Client: The target is DNA-deoxyinosine glycosylase from Bacillota: MAAKKETEYITHAFEPVFDSHSKILMLGTMPSPKSRENGFYYGHPRNRFWKVIADVCKEPIPETIEEKKALALKHGIAIWDVLAGCEIHGADDASIKNPTPNDMHRILDYAPIEQIYATGTKAAQLYRRYCEAQTGMEIIQLPSTSPANCRTSYEQLYEAYAGIRLYLRSDIHDKRRKSQPFNSIFKK

The starting minibinder is: MSPLEKVEELLEENRERFRELRERRRARRGRSDDERAIRRLEEEMFAVNRAIMQLHKLIREMLAAA

The two are predicted to dock like this:
Amino acid sequence: MAAKKETEYITHAFEPVFDSHSKILMLGTMPSPKSRENGFYYGHPRNRFWKVIADVCKEPIPETIEEKKALALKHGIAIWDVLAGCEIHGADDASIKNPTPNDMHRILDYAPIEQIYATGTKAAQLYRRYCEAQTGMEIIQLPSTSPANCRTSYEQLYEAYAGIRLYLRSDIHDKRRKSQPFNSIFKK
Amino acid sequence: MSPLEKVEELLEENRERFRELRERRRARRGRSDDERAIRRLEEEMFAVNRAIMQLHKLIREMLAAA
């Protein structure tokens, strides 16, 4: 007699990671239960996101939330999710109902994003359905870094994510624009 | 100018056009009588973004062939 897991309404609890120099935007669907428990994007200990991003950027693998934010911002990588809220059963993205999308202009109006990426199939599908017409930007789908994605080897994952390097060198000329301090958006 | 330099120049022209369109959309947001104008801007932004994506693909191919 396995107890049925309840479908629950969840809201997105994390602030997006970005600044005025961000050049790409990485979108998942919603933070997984383990990410919410651990307090940051891709927070499951076996999630390969931070390892693959560090390797692509030629940096040490970040350990703390502050190190992860610093790695992303240093390399012009913004991070958010497609959904602001939804009904979901456990971690099952296929069970998502009544989605409320995030307003991507919160980032796009502030940062010079040149490409948006989805970390998995469901994020790409939801972005195309709810966001793409309003953003004017076509999303590129990347394989999920979740430990549940057993079919994608680390080498395949690295090859797919390495394409973000195209945007990493162009930030030198953008340094002449004054950076908006990340801390200014926390004034409450 | 080399073919690669010409493609890179066209890429930057399209990036500037995209930024212009986004700024015009931002300026119109929240105005009730601008819905059709906003939709036209979004459609043009999408077309320019697709051109940008194609130019990035072309640059990658040219660099791989070198």
């Amino acid at each position: 007699m396995a107890a049925k897991k309840e479908t629950e309404y969840i809201t997105h609890a994390f602030e997006p990671v970005f600044d005025s120099h961000s050049k790409i935007l990485m979108l998942g669907t919603m933070p997984s239960p383990k990410s919410r428990e651990n307090g940051f994007y891709y927070g499951h200990p076996r999630n390969r996101f931070w390892k693959v991003i560090a390797d692509v950027c030629k940096e040490p693998i970040p350990e703390t939330i502050e190190e992860k934010k610093a790695l992303a911002l240093k390399h012009g990588i913004a991070i958010w999710d497609v959904l602001a809220g939804c009904e979901i059963h456990g971690a099952d993205d296929a069970s998502i109902k009544n989605p409320t999308p995030n307003d991507m202009h919160r980032i796009l109006d502030y940062a010079p994003i040149e490409q948006i990426y989805a970390t998995g199939t469901k994020a790409a599908q939801l972005y195309r359905r709810y966001c793409e017409a309003q953003t004017g930007m076509e999303i590129i789908q990347l394989p999920s870094t979740s430990p549940a994605n057993c079919r994608t080897s680390y080498e395949q994952l690295y090859e797919a994510y390495a394409g973000i390097r195209l945007y990493l060198r162009s930030d030198i000329h953008d340094k002449r624009r004054k950076s908006q301090p990340f801390n200014s958006i926390f004034k409450k | 100018m080399s073919p690669l330099e010409k493609v890179e120049e066209l890429l930057e022209e399209n990036r500037e056009r995209f930024r212009e369109l986004r700024e015009r959309r931002r300026a119109r947001r929240g105005r009730s009588d601008d819905e059709r104008a906003i939709r036209r801007l979004e459609e043009e932004m999408f077309a320019v973004n697709r051109a940008i994506m194609q130019l990035h693909k072309l640059i990658r191919e040219m660099l791989a062939a070198a």

Consultant: All structures and binding outcomes here are computed rather than measured.

Client: Does the mutant with R to Y at position 50 retain less affinity than the starting design, our first reference?

Consultant: Yes, far less is predicted. Binder R50, on helix 2, forms a salt bridge with target E138, and the mutant has no reliable placement. Neutral tyrosine cannot replace that charge pairing, which probably explains the loss.

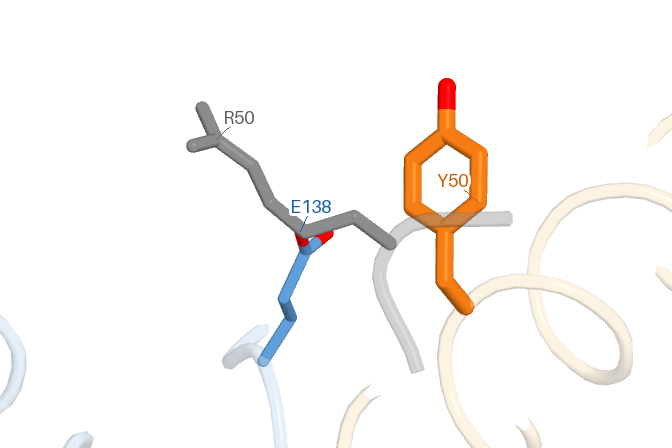
R to Y at position 50 beside target E138, with the old side chain gray, the new one orange and target residues blue. Here and below, any dashes link polar atoms that lie close in one sampled model; the description keeps to bonds found in a majority of the models.

Client: After H to Q at position 56, does binding go down?

Consultant: No, it stays about level in the predictions. The binder shifts, trading histidine's packing against target L166 and Y167 for a glutamine hydrogen bond to Y167. These may roughly balance, and the reference stays.

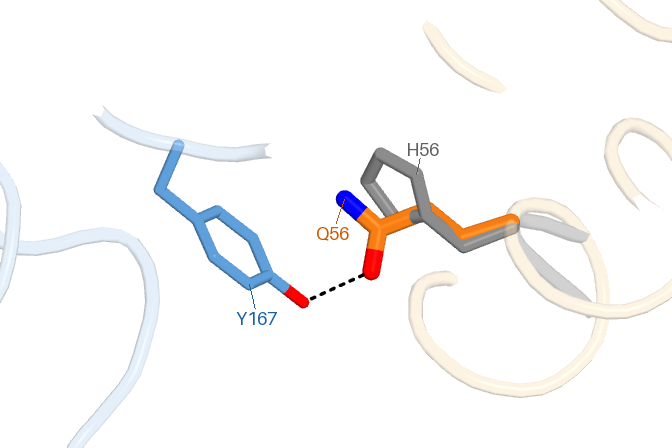
H to Q at position 56 near target Y167, with the old binder overlaid on the new pose.

Client: How do R to K at position 15 and R to M at position 22 change affinity?

Consultant: They lower predicted affinity and are dropped. On helix 1, R15 pairs with target E114, while R22 rests against target L108 and hydrogen-bonds to its backbone. Lysine keeps the charge with less reach, and methionine cannot donate that bond. The mutant's pose is uncertain, and either swap could be responsible.

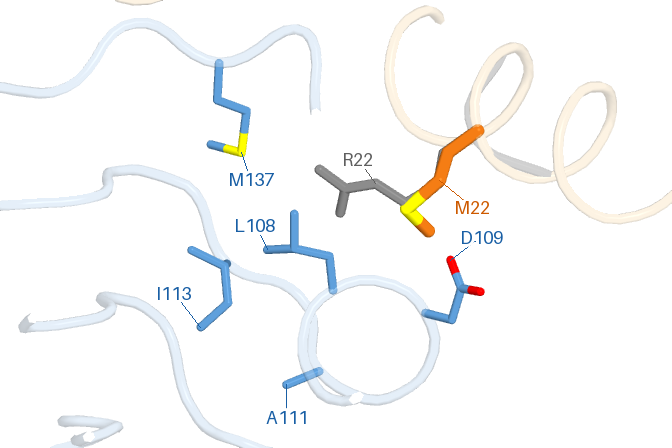
R to M at position 22, overlaid on the earlier pose, with target L108, D109, A111, I113 and M137.

Client: Does the mutant with R to I at position 25 retain less affinity?

Consultant: Yes, much less is predicted, so it is discarded. Binder R25 packs and hydrogen-bonds against target H105, whereas the mutant finds no convincing pose. Short, branched isoleucine may suit this spot poorly, or this particular reference may depend on the H105 contact.

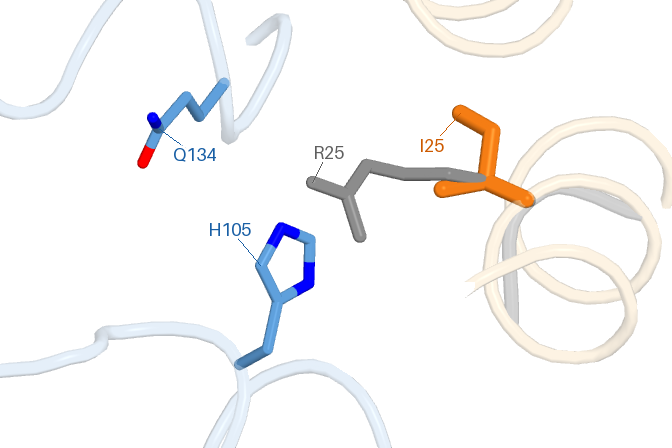
R to I at position 25, overlaid on the earlier pose, with target H105 and Q134.

Client: After F to Y at position 46, does binding drop?

Consultant: No, predicted binding rises, making this the reference. The helix 2 ring still lies against target E132, G136 and E138, and a backbone-to-backbone hydrogen bond to G136 appears, while binder F18 leaves G136. That bond does not involve the hydroxyl, so tyrosine may simply settle better among acidic neighbours.

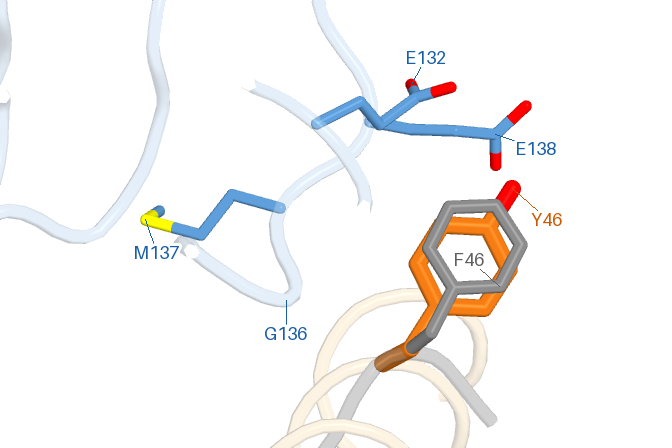
F to Y at position 46, with target E132, G136, M137 and E138.

Client: What about L to I at position 21, E to N at position 42 and M to R at position 53?

Consultant: Together they raise predicted affinity and are all kept. Position 21 has no lasting target contact either way. As the binder shifts, position 42 moves from target Q134 to touch G136 and hydrogen-bond to the A133 backbone. Position 53 trades packing on target E138 and I140 for hydrogen bonds to Q115 and Y167. Binder R25 also moves from target H105 to T135, and binder R29 takes up H105. No single swap can be credited.

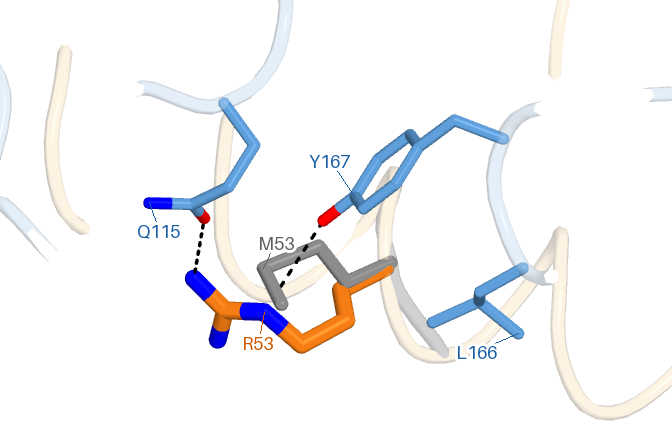
M to R at position 53 near target Q115, L166 and Y167, with the old binder overlaid on the new pose.

Client: Does the mutant with N to Q at position 49 retain less affinity?

Consultant: No, it is predicted to hold more and becomes the reference. The side chain's hydrogen bond moves from the backbone of target E114 to that of E138, and binder R53 gains packing on target I140. Some hydrogen bonds elsewhere disappear, but the longer amide apparently suits the shifted pose.

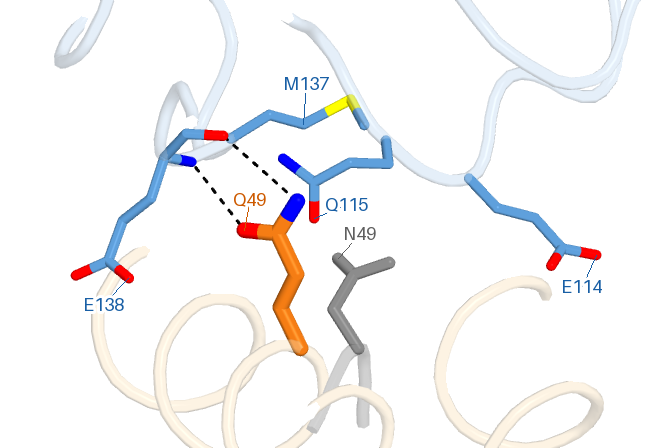
N to Q at position 49, with target E114, Q115, M137 and E138.

Client: After R to P at position 15, R to E at position 25 and R to M at position 53, does binding fall?

Consultant: Yes, predicted binding falls sharply, so none is kept. Binder R15 and R53 form salt bridges with target E114 and E138 respectively, and R25 bonds to the target backbone at A133 and Q134. The mutant has no dependable pose. Lost positive charge could contribute, as could proline disrupting helix 1.

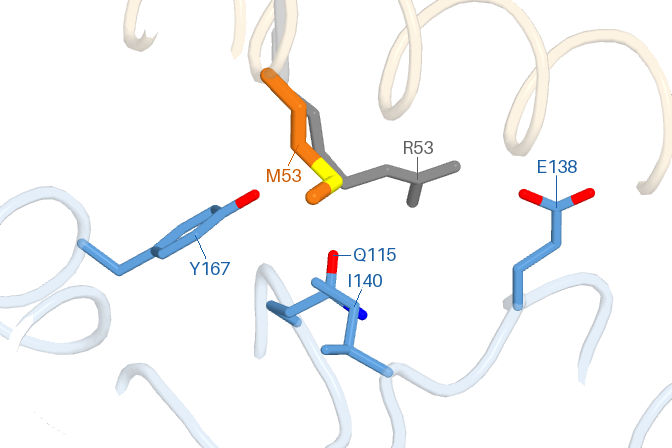
R to M at position 53, overlaid on the earlier pose, with target Q115, E138, I140 and Y167.

Client: How do R to N at position 15, R to Y at position 22 and R to L at position 53 affect affinity?

Consultant: They greatly lower predicted affinity and are dropped. The same salt bridges become impossible, and tyrosine is unlikely to reproduce R22's hydrogen bonds to the target backbone at L108, A111 and I113. No clear pose emerges, and the blame cannot be divided.

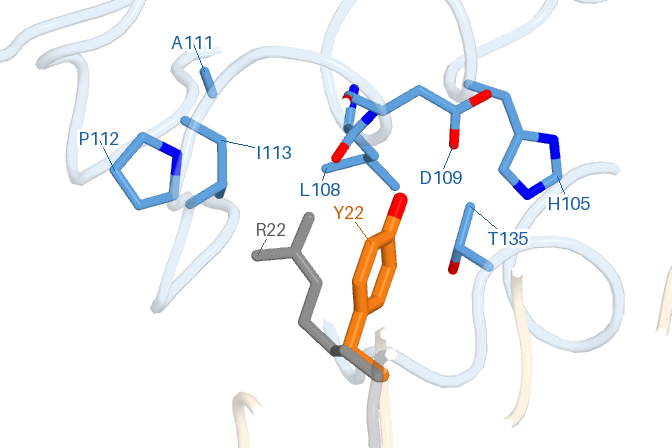
R to Y at position 22, overlaid on the earlier pose, with target H105, L108, D109, A111, P112, I113 and T135.

Client: Does the mutant with Q to K at position 49 retain less affinity?

Consultant: Yes, far less is predicted, so glutamine stays. Q49 bonds to the backbone of target E138, while the mutant cannot be placed reliably. An amide both donates and accepts hydrogen bonds; lysine only donates, and its charge may be costly to bury here.

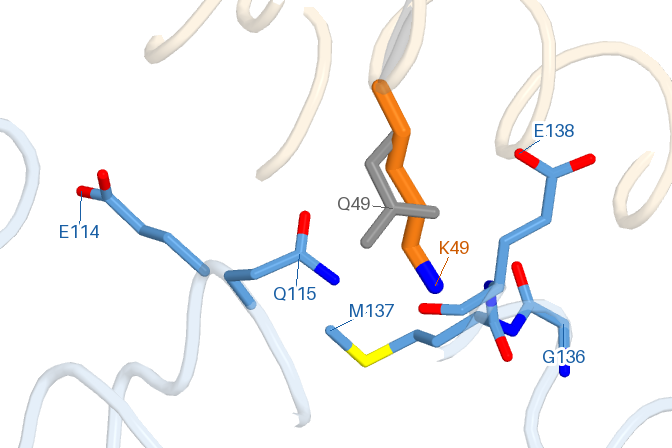
Q to K at position 49, overlaid on the earlier pose, with target E114, Q115, G136, M137 and E138.

Client: After H to R at position 56, does binding go down?

Consultant: No, it goes up in the predictions, giving a new reference. Arginine keeps the packing on target L166 and Y167, adding a bond to the L166 backbone and a salt bridge to E114. This probably outweighs the nearby positive charge of target K23. In the shifted pose, binder R60 reaches target R165, though binder R53 loses its bridge to target E138.

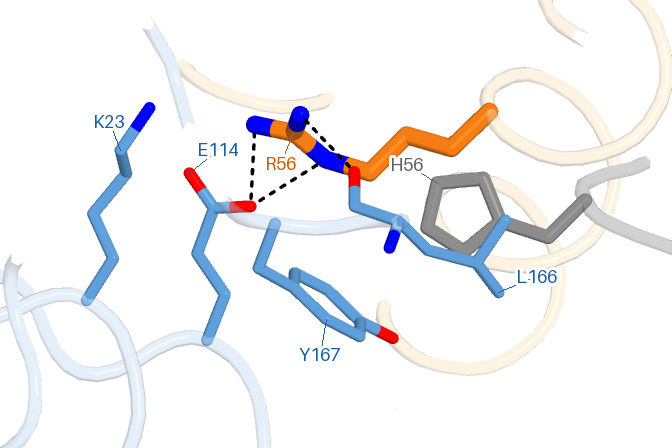
H to R at position 56, with target K23, E114, L166 and Y167.

Client: How do F to M at position 18 and D to A at position 34 change affinity?

Consultant: They raise predicted affinity, and both carry forward. Position 18 moves from target M137 to E114, while binder R22 gains packing on target L108 and binder R26 engages target Y110. Some backbone bonds are lost. Position 34 makes no consistent contact, but alanine could stabilize helix 2, so either swap may help.

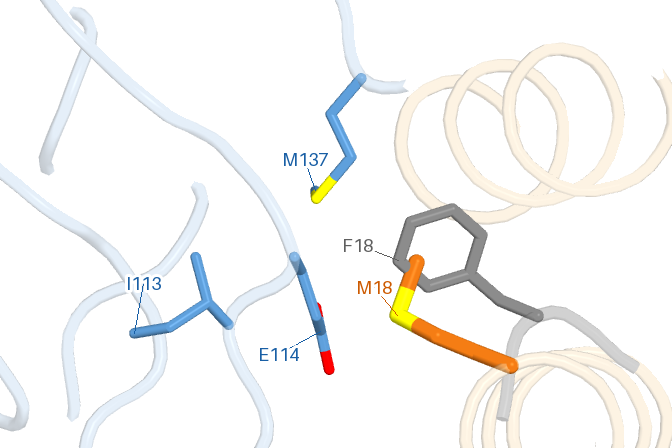
F to M at position 18, with target I113, E114 and M137.

Client: Does the mutant with R to A at position 25 retain less affinity?

Consultant: No, about the same is predicted, and the reference stands. Arginine's bonds to the target backbone at Q134 and T135 vanish, but binder Q49 and R53 gain bonds to the target, perhaps compensating. Isoleucine's large loss came in a design where R25 contacted target H105 instead.

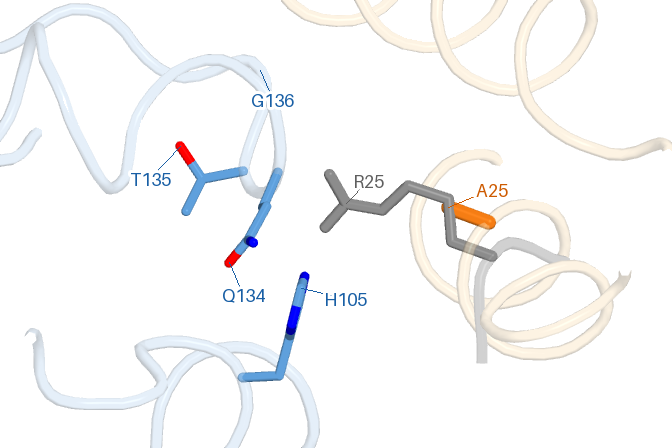
R to A at position 25, with target H105, Q134, T135 and G136.

Client: After L to Q at position 4, R to K at position 29 and R to I at position 60, does binding decline?

Consultant: Yes, steeply in the predictions, so they are discarded. Binder L4 only grazes target R176, R60 leans on target L166, and R29, in the loop, bonds to target H105 and D109. Lysine may struggle to span both, but the mutant's pose is unresolved and no swap is isolated.

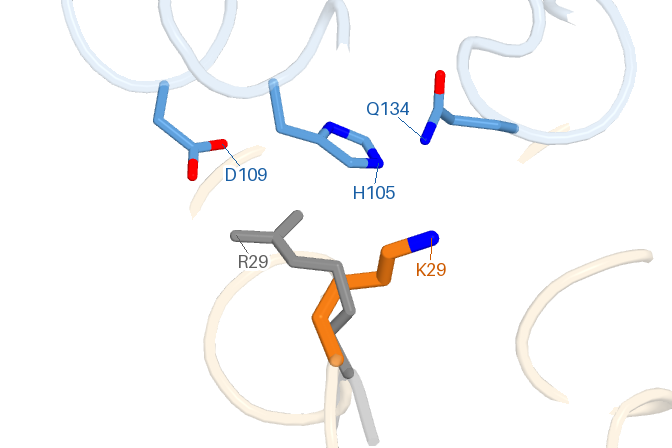
R to K at position 29, overlaid on the earlier pose, with target H105, D109 and Q134.

Client: How does R to M at position 25 change affinity?

Consultant: Predicted affinity hardly changes, and arginine stays. Methionine gives up the backbone bonds and just brushes target T135, while binder Q49 and R53 gain the same bonds as with alanine. R25 looks dispensable in this reference.

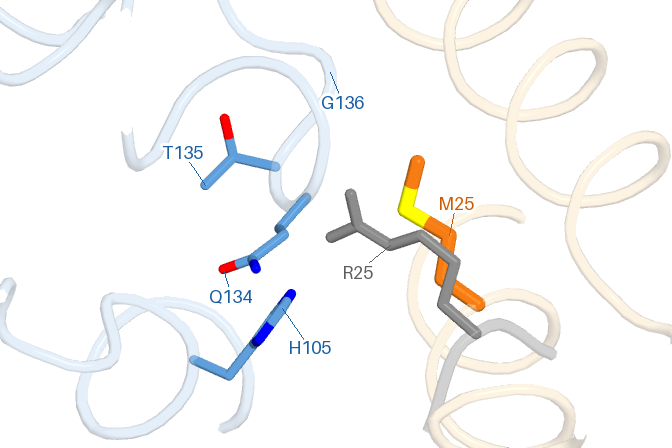
R to M at position 25, with target H105, Q134, T135 and G136.

Client: Does the mutant with E to D at position 12 retain less affinity?

Consultant: No, predicted affinity is similar, so the reference remains. Neither acid on helix 1 holds a target contact, which probably explains the tolerance.

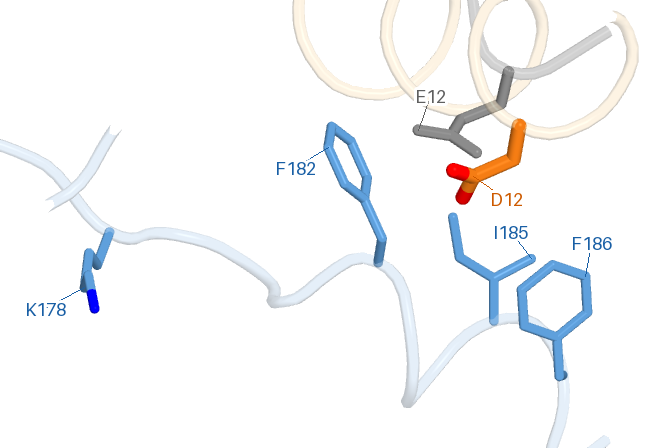
E to D at position 12, with target K178, F182, I185 and F186.

Client: After I to L at position 21, R to K at position 26 and Y to K at position 46, does binding go down?

Consultant: No, it stays roughly level in the predictions, and none is adopted. Position 21 remains out of contact. Position 26 loses its bonds to target D109 and Y110, only skimming D109. K46 keeps most of tyrosine's packing and the backbone bond to target G136, and forms a salt bridge with E132. Gains and losses may cancel.

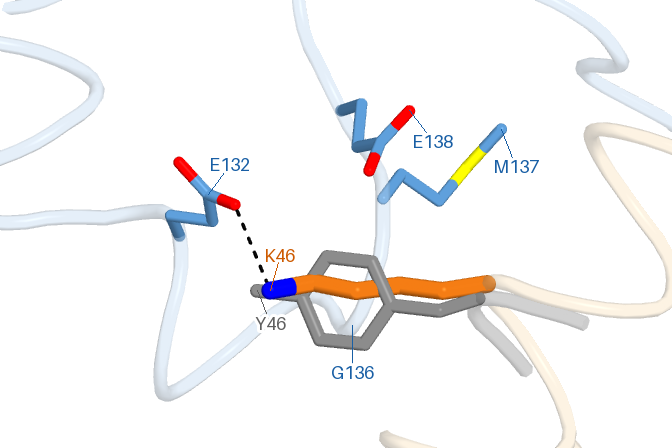
Y to K at position 46, with target E132, G136, M137 and E138.

Client: Which design comes out best?

Consultant: The reference carrying M18, I21, A34, N42, Y46, Q49, R53 and R56. It is predicted to bind far better than the start, with a confidently modelled interface: MSPLEKVEELLEENRERMREIRERRRARRGRSDAERAIRRLNEEMYAVQRAIRQLRKLIREMLAAA

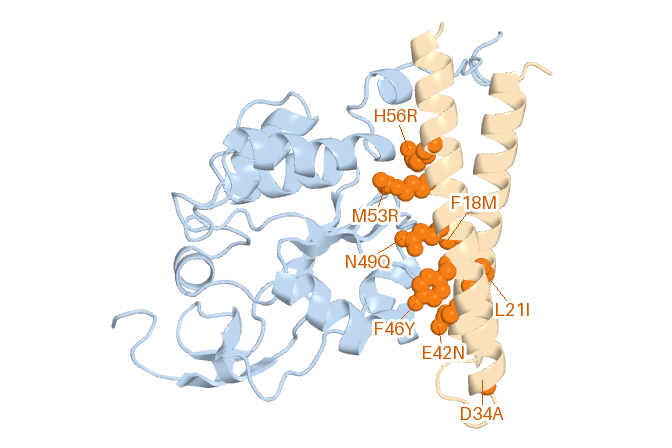
The final complex, with the target pale blue, the binder pale orange and side chains that differ from the start as orange spheres.

Client: What does this target want from a binder?

Consultant: The predictions favor long, positive side chains facing its acids and exposed backbone. The clearest cases are binder R50 against target E138, and R56, which combines packing on target L166 and Y167 with a bridge to E114. They also favor tyrosine at 46 along target E132, G136 and E138, and the neutral amide of glutamine at 49.

Arginines at 15, 22, 29 and 53 look worth keeping, as do M18 and N42, though these were only changed in groups. Position 12 tolerates a shorter acid, and position 25 accepts alanine or methionine in the best design. Avoid tyrosine at 50, lysine at 49 and removing several interface arginines at once, and be wary of isoleucine at 25.